A binder at this site on a putative pterin-4-alpha-carbinolamine dehydratase from Streptomyces faced a mixed, largely helical surface, where acidic side chains and arginines lay among leucines, alanines and a proline. The chemical problem was to cover the nonpolar groups while accommodating the charges between them. All structures and binding outcomes described here were computational predictions, and none was measured.

The target sequence was: MPAAPLSQQEIEDHLGELPGWSLEGDRITCTYRLHSHFAALGLTAHVAAIQDELNHHSDLTLGYNTVSLSVNTHDAGGVVTENDLRLAARVTAIADGHGVR

The starting antibody Fv was: VH: EVQLVQSGAEVKKPGESLKISCKGSGYEFTRYSIGWVRQMPGKGLEWMGMIFPFLDLSYYSEKFKVQVTISADKSISTAYLQWSSLKASDTAMYYCARLERNQSNALKYWGQGTLVTVSS VL: DIVMTQTPLSLSVTPGQPASISCRSSQSFVNENGGKSLHWYLQKPGQSPQLLIYEVSNRFSGVPDRFSGSGSGTDFTLKISRVEAEDVGVYYCMQTVLLNKTFGQGTKVEIK

Backbone model:
């Protein structure tokens, strides 16, 4: 069974504790800034590993000194679910160790 | 009325396990994180970590990461702080507090504290 | 981690006189949301800490207007315009910019 859609209130309740994450339409998004391209690559690799572990993947973009995520749940009809918030929480937990600004 | 009520004081010996509790009432428990704060005798406040009950996910400061377990039981609106093997240096007052996401995660509501004394 | 440094660590004040406590962070809070993630608490003798000022400058409900907060970037200040006997205790600043929160060391305020 696909995960159920979350209300805007449920999403905002959780995102309020995840620095840098916001609800944009039917997706949650975050952009991290790092001191170098190499540091951004390191964070990108770690995020990719988390996504494979969870079997839940974002639109993950490595910029020059940035890492951006945009995610929702396709098999729930392209909306935000618990799986998206779990990914955001896991990424938030390791981001500080990579030196995000 | 929002309240956080902690379990009573504990006197333990080194090597013993302990689980202290923080019961939230007057609000939807899963909508807010609970943080744990340590205060060693005569010392300042130290952030230990927190739990998001909605997702059952815990976050720890690096100092406490392997020393304690933070958990919750949503069915009884209770957060826990747990040691598998206490040390004398764990003697402290432990507070729980609710993070207020609408006030930039300020700690608006605090438990009364649980004094843990570990001595041989 | 963000280190929060309070000065002074101890303050002895004649009743009715002003007091000022500084809190300096090791990193700047320069963004729209992070710039407000600085809070102040008072722990009176024998009590749990209580919220005093949230988001740099907002007094929590029931806090007298003799308390005020200000600051930005790395430098934040709590002021008490006229210290009263009930203001005795330890004052803490706290940053909530990052997932890992940190407190200042505390400033003990006593009456002379």
């Amino acid at each position: 069974m696909p995960a159920a859609p979350l209300s805007q209130q449920e999403i905002e309740d959780h995102l309020g504790e995840l620095p840098g994450w916001s609800l944009e339409g039917d997706r949650i998004t975050c952009t991290y800034r790092l001191h170098s391209h190499f540091a951004a690559l390191g964070l990108t690799a770690h995020v990719a590993a988390i996504q494979d572990e969870l079997n839940h993947h974002s639109d993950l973009t490595l910029g020059y000194n940035t890492v951006s995520l945009s995610v929702n749940t396709h098999d729930a009809g392209g909306v935000v679910t618990e799986n998206d918030l779990r990914l955001a929480a896991r990424v938030t937990a390791i981001a500080d160790g990579h030196g995000v600004r | 009325e929002v309240q956080l009520v902690q379990s009573g004081a504990e006197v333990k010996k080194p090597g013993e396990s302990l689980k202290i509790s923080c019961k939230g009432s007057g609000y939807e428990f899963t909508r807010y994180s609970i943080g744990w704060v340590r205060q060693m005798p005569g010392k300042g406040l130290e952030w230990m970590g927190m739990i998001f009950p909605f997702l059952d996910l815990s976050y720890y400061s690096e100092k406490f990461k392997v020393q304690v377990t933070i958990s919750a039981d949503k069915s009884i609106s209770t957060a826990y702080l747990q040691w598998s093997s206490l040390k004398a240096s764990d003697t402290a007052m432990y507070y729980c507090a609710r993070l207020e996401r609408n006030q930039s995660n300020a700690l608006k509501y605090w438990g009364q504290g649980t004094l843990v004394t570990v001595s041989s | 981690d963000i280190v929060m440094t309070q000065t002074p660590l101890s303050l002895s004040v004649t009743p009715g006189q002003p007091a000022s406590i500084s809190c300096r962070s090791s990193q700047s809070f320069v963004n729209e949301n992070g710039g407000k993630s600085l809070h102040w608490y008072l722990q009176k003798p024998g009590q749990s800490p209580q919220l005093l000022i949230y988001e740099v400058s907002n007094r929590f409900s029931g806090v007298p207007d003799r308390f005020s907060g200000s600051g930005s970037g790395t430098d934040f200040t709590l002021k008490i315009s006229r210290v009263e006997a009930e203001d005795v205790g330890v004052y803490y600043c706290m940053q909530t910019v990052l997932l890992n929160k940190t407190f200042g060391q505390g400033t003990k305020v006593e009456i002379k």

Numbering runs sequentially along each chain rather than by an antibody scheme. Binder residues are marked heavy or light, and unmarked residues belong to the target.

At the start, heavy R31 and heavy R101 formed salt bridges with D13, heavy S33 hydrogen-bonded to E17, and heavy N105 to the backbone of G16. CDR-H2 supplied most of the packing, from L6 and H14 across to the helix bearing E82, R86 and A89. Farther along that helix, light L99 rested on T92 and A93, and light L98 on D96.

The first candidate, heavy Y59L in CDR-H2, was expected to leave affinity about unchanged. Tyrosine had covered A89 and A93, whereas leucine reached only A93, and heavy F52 lost its contact with H14. The aromatic ring appeared dispensable here, but the starting design was retained.

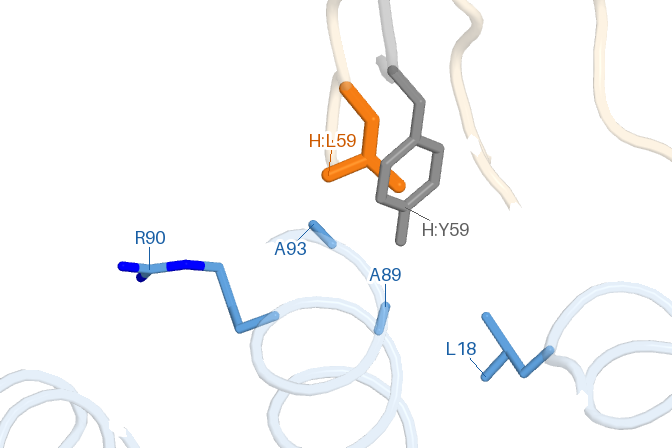
Heavy Y59L is shown near A89, R90 and A93, with the old side chain gray, the new one orange and target residues blue. These views use one predicted model apiece and draw its polar contacts as dashes; the description keeps to bonds found in a majority of the models.

Heavy L99I in CDR-H3 was expected to enhance affinity and became the best design so far. Leucine had only grazed E17, while isoleucine packed against it. Moving the branch closer to the backbone probably improved the fit without adding bulk, although light D1 also came near the like-charged D96.

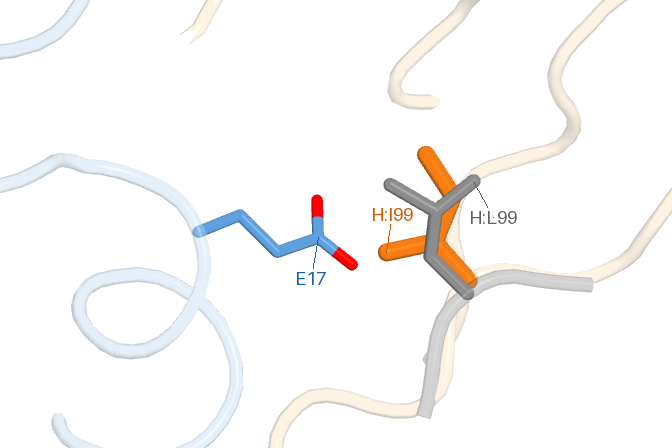
Heavy L99I is shown beside E17.

With light L99D in CDR-L3, a large reduction in affinity was expected. Leucine had lain against T92 and A93, and the aspartate variant could not be placed reliably on the target. The likely cost was stripping water from a carboxylate at a patch with no compensating charge. Leucine was kept.

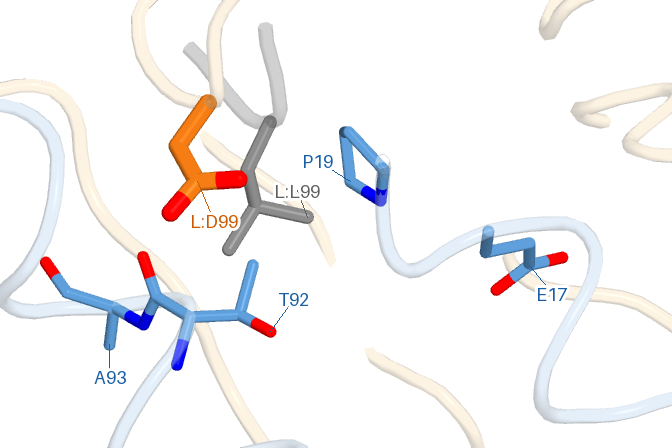
Light L99D is overlaid on the earlier design's pose near T92 and A93.

The next candidate combined heavy Y32R, light V97I and light L99S, and was expected to reduce affinity sharply. No dependable binding orientation emerged, and it was discarded. Heavy Y32 and light V97 had only brushed E17 and P19, respectively, so losing the leucine over T92 and A93 was a plausible cause, though serine was not tested alone.

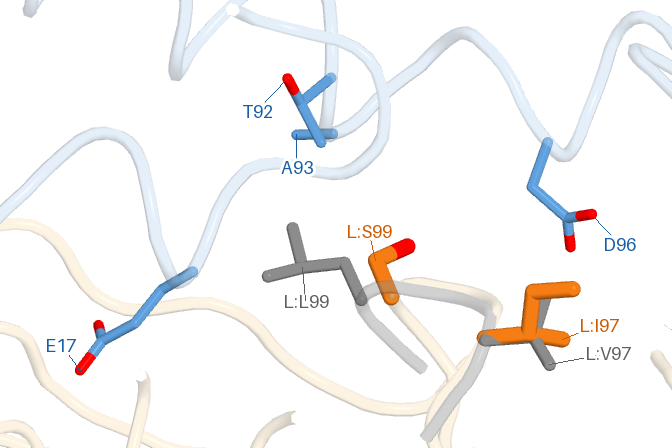
Light L99S and light V97I are overlaid on the earlier pose with E17, T92, A93 and D96.

Heavy F52M in CDR-H2 was expected to enhance affinity and was carried forward. Phenylalanine had contacted H14 and E17, while methionine retained only H14, so the contacts did not explain the gain. A flexible thioether may have fitted the space more easily than a rigid ring.

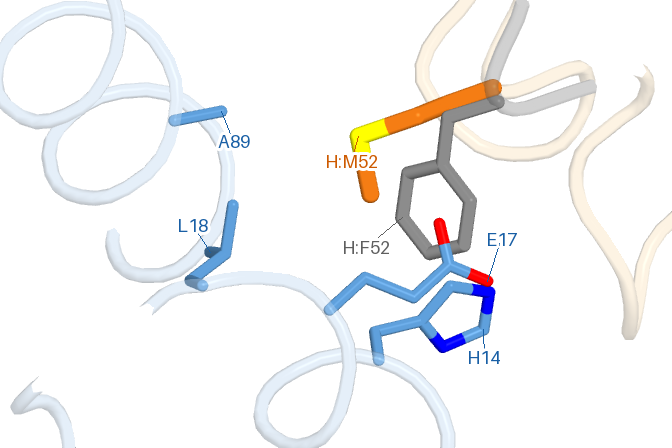
Heavy F52M is shown among H14, E17, L18 and A89.

Together, heavy R31Y, heavy F54S and light L98R were expected to reduce affinity greatly and were not adopted. Heavy Y31 gave up the salt bridge to D13 and found no stable partner. Heavy S54 hydrogen-bonded to H14 but lacked the ring that had covered L6, H14 and E82. Light R98 gained a salt bridge with D96, which apparently could not offset the lost charge pair and aromatic packing.

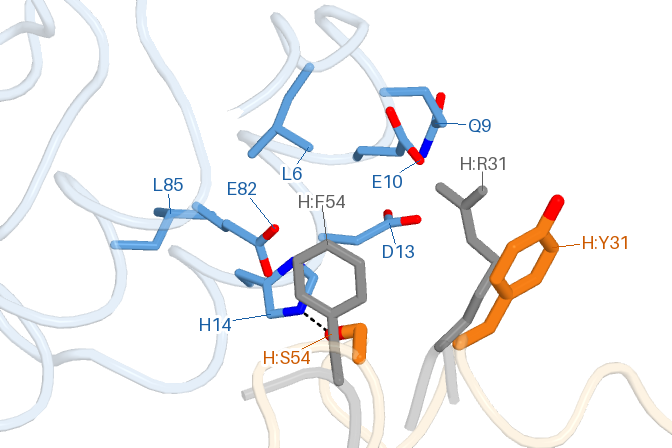
Heavy F54S and heavy R31Y are shown with L6, D13, H14 and E82.

Little change in affinity was expected from heavy R101Q in CDR-H3, and the best design so far stood. Glutamine lost the salt bridge with D13 but preserved the hydrogen bond to its backbone and the packing on D13 and G16. The charge therefore seemed unnecessary at this position, perhaps because heavy R31 already paired with the same aspartate.

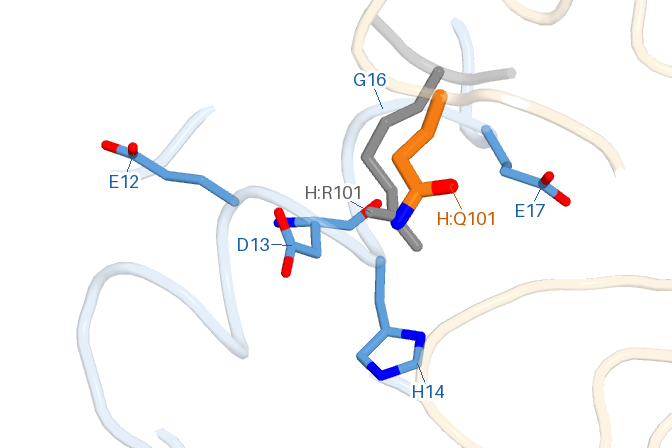
Heavy R101Q is shown beside D13, G16 and E17.

A candidate carrying heavy S33D, heavy L55V and heavy R101K was expected to reduce affinity severely. It yielded no trustworthy model of the complex and was dropped. Aspartate would have put a negative charge where serine had bonded to E17. Valine might have fallen short of L85 and R86, and lysine might not have reproduced arginine's contacts with D13. These possible costs could not be separated.

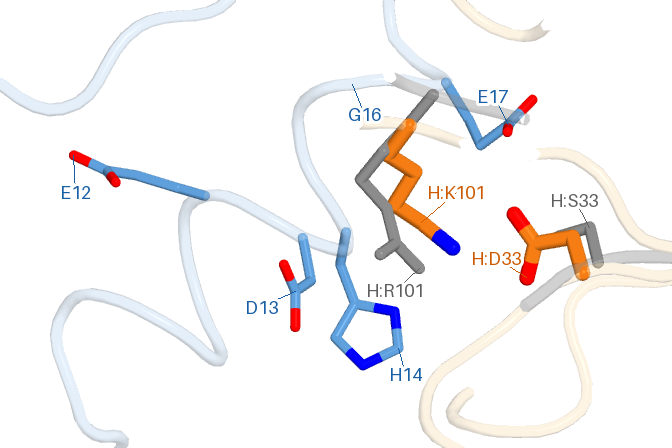
Heavy R101K and heavy S33D are overlaid on the earlier pose near D13, G16 and E17.

Heavy R101Q, heavy N102H and light L98Q were jointly expected to enhance affinity, and all three entered the best design so far. Heavy Q101 again held the D13 backbone, and heavy H102 hydrogen-bonded to D13 where asparagine had made no lasting contact. Light Q98 still lay against D96, offering the carboxylate a polar amide in place of a hydrocarbon. Since heavy R101Q alone had been neutral, the gain probably required one or both of the other substitutions.

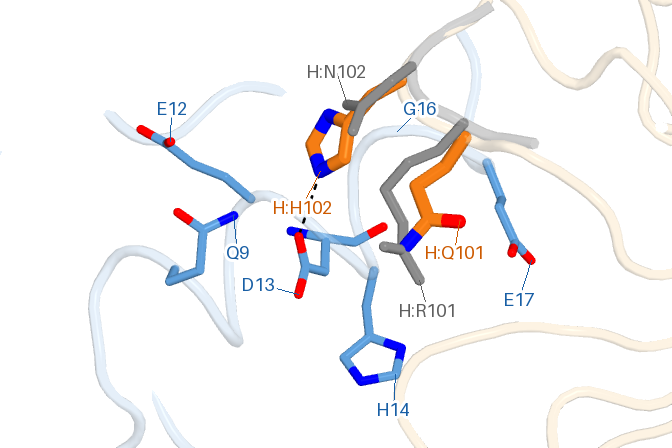
Heavy R101Q and heavy N102H are shown with E12, D13 and G16.

For heavy F54Y, heavy L55W and heavy N105Q, the expectation was reduced affinity, and the set was rejected. Heavy Y54 gained a hydrogen bond to E82 but left L6 and L85. Heavy W55 spread onto H14 and E82 while losing the backbone hydrogen bond to R86, and heavy Q105 no longer bonded to G16. The binder also shifted, separating heavy Q101 from D13, which suggested that the larger side chains did not fit the existing arrangement.

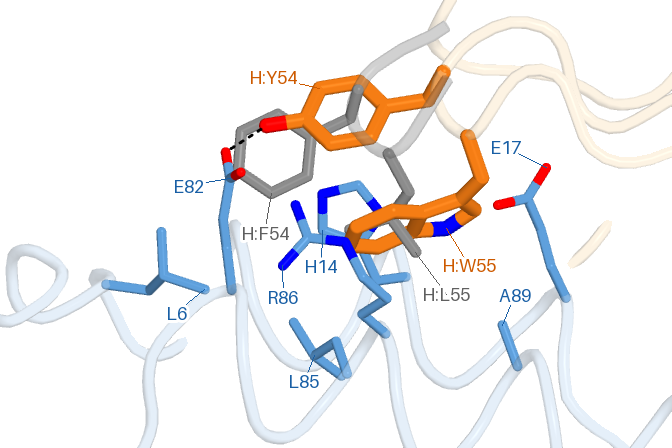
Heavy L55W and heavy F54Y are shown among L6, H14, E82, L85 and R86.

Combining heavy L57I, heavy I99L and light L99F was expected to reduce affinity, so none was kept. Heavy L57 had rested on R90, whereas isoleucine only skimmed R86 and A89. Heavy I99L undid an earlier favorable substitution and lost a marginal contact with E17. Light F99 still covered T92 and A93, leaving the effect of an aromatic ring there unresolved.

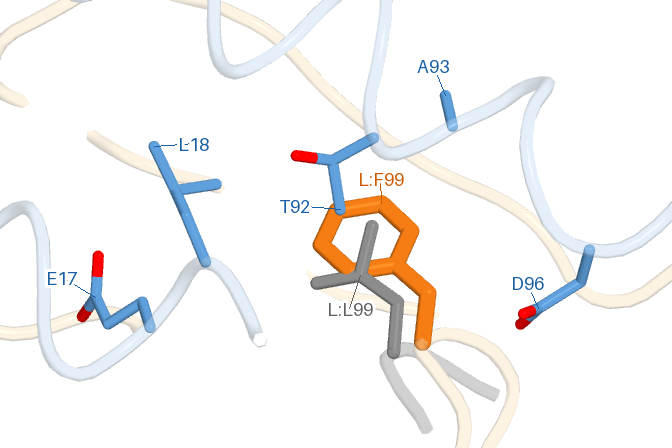
Light L99F is shown near T92, A93 and D96.

On its own, light V97I in CDR-L3 was expected to make little difference to affinity. Both side chains made only glancing contact with P19, so the extra carbon seemed to find no useful surface. The best design so far kept valine.

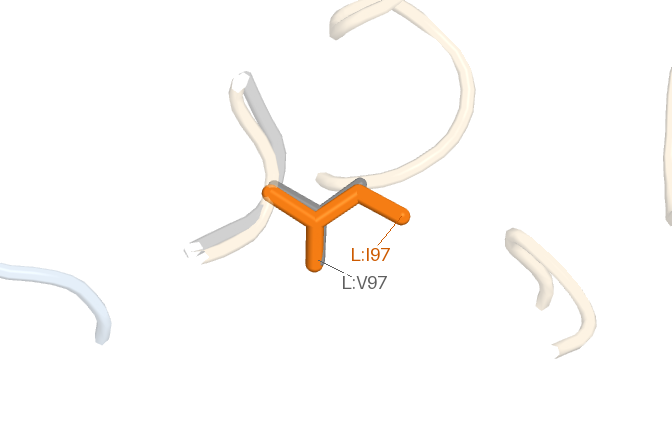
Light V97I is shown with no target residue close enough to be drawn.

Heavy S33A, heavy M52F and light N100I formed a candidate expected to reduce affinity greatly, and it was set aside. Alanine kept the backbone hydrogen bond to E17 but lacked serine's hydroxyl bond, possibly leaving the carboxylate short of a partner. Heavy F52 contacted E17, L18 and A89, yet this reversed a substitution that had been favorable alone. Neither residue at light position 100 engaged the target steadily.

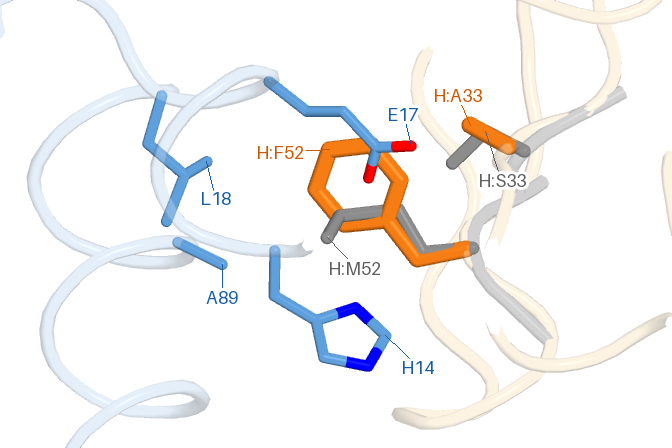
Heavy M52F and heavy S33A are shown with H14, E17, L18 and A89.

The combination of heavy L57E, light S37Y and light V97I was expected to enhance affinity and became the best design so far. Heavy E57 exchanged leucine's packing on R90 for packing and a salt bridge with R86. In CDR-L1, light Y37 reached P19, which serine had not engaged, and aromatic rings generally pack well against proline. Light I97 remained peripheral, so the other two substitutions were the likelier contributors. The gain came despite the loss of backbone-mediated hydrogen bonds to G16, E17 and A89.

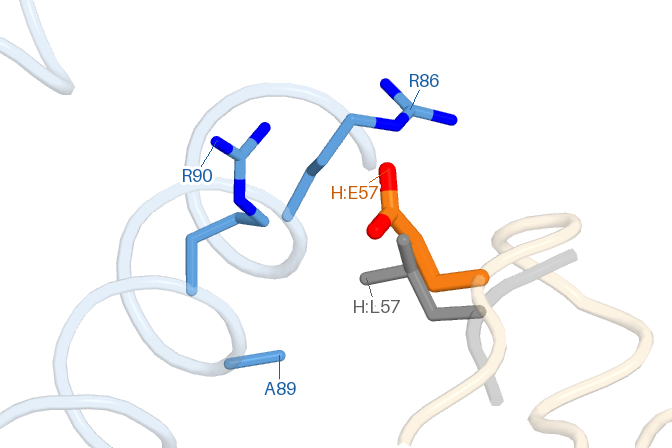
Heavy L57E is shown beside R86, A89 and R90.

Introducing heavy R31K, heavy F54Y and heavy Y59R was expected to reduce affinity sharply, and the candidate was not retained. Its position on the target was too uncertain to assign contacts. The substitutions altered the salt-bridge partner of D13, added a hydroxyl to the ring lying on L6, H14, E82 and L85, and put a positive charge where tyrosine had covered A89, R90 and A93. Repulsion from R90 was plausible, but no single cause was isolated.

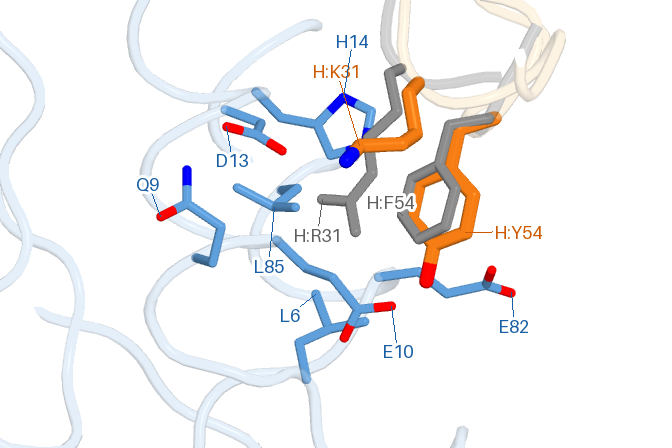
Heavy F54Y and heavy R31K are overlaid on the earlier pose with L6, D13, H14, E82 and L85.

The best design overall carried heavy F52M, L57E, L99I, R101Q and N102H, together with light S37Y, V97I and L98Q. Its interface was predicted with confidence, and its affinity was expected to be far higher than that of the starting design.

Its sequence was: VH: EVQLVQSGAEVKKPGESLKISCKGSGYEFTRYSIGWVRQMPGKGLEWMGMIMPFLDESYYSEKFKVQVTISADKSISTAYLQWSSLKASDTAMYYCARIEQHQSNALKYWGQGTLVTVSS VL: DIVMTQTPLSLSVTPGQPASISCRSSQSFVNENGGKYLHWYLQKPGQSPQLLIYEVSNRFSGVPDRFSGSGSGTDFTLKISRVEAEDVGVYYCMQTIQLNKTFGQGTKVEIK

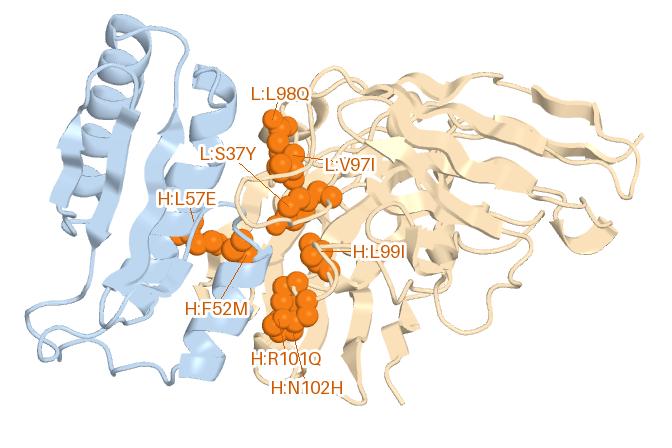
The final complex is shown with the target pale blue, the binder pale orange and side chains that differ from the start as orange spheres.

Overall, the predictions favored polar partners for the target's charges. D13 was met by arginine at heavy 31 and histidine at heavy 102, with a neutral glutamine sufficient at heavy 101. E17 was served by the small hydroxyl of heavy S33 and, at its backbone, by heavy N105. A carboxylate at heavy 57 faced R86, and an amide at light 98 faced D96. For packing, the predictions favored phenylalanine at heavy 54 and leucine at heavy 55 around L85, leucine at light 99 over T92 and A93, and tyrosine at light 37 against P19, while heavy 59 accepted tyrosine or leucine. Flexible methionine at heavy 52 and branched isoleucine at heavy 99 were the only gains isolated by single substitutions, and most other preferences rested on combinations.

The clearest thing to avoid was an acidic side chain at light 99. Combined substitutions also argued against serine there, replacing heavy R31 or heavy S33, putting polar groups at heavy 54, resizing heavy L55, or placing a positive charge beside R90. An added salt bridge or broader contact did not ensure higher predicted affinity when the same candidate disturbed these positions.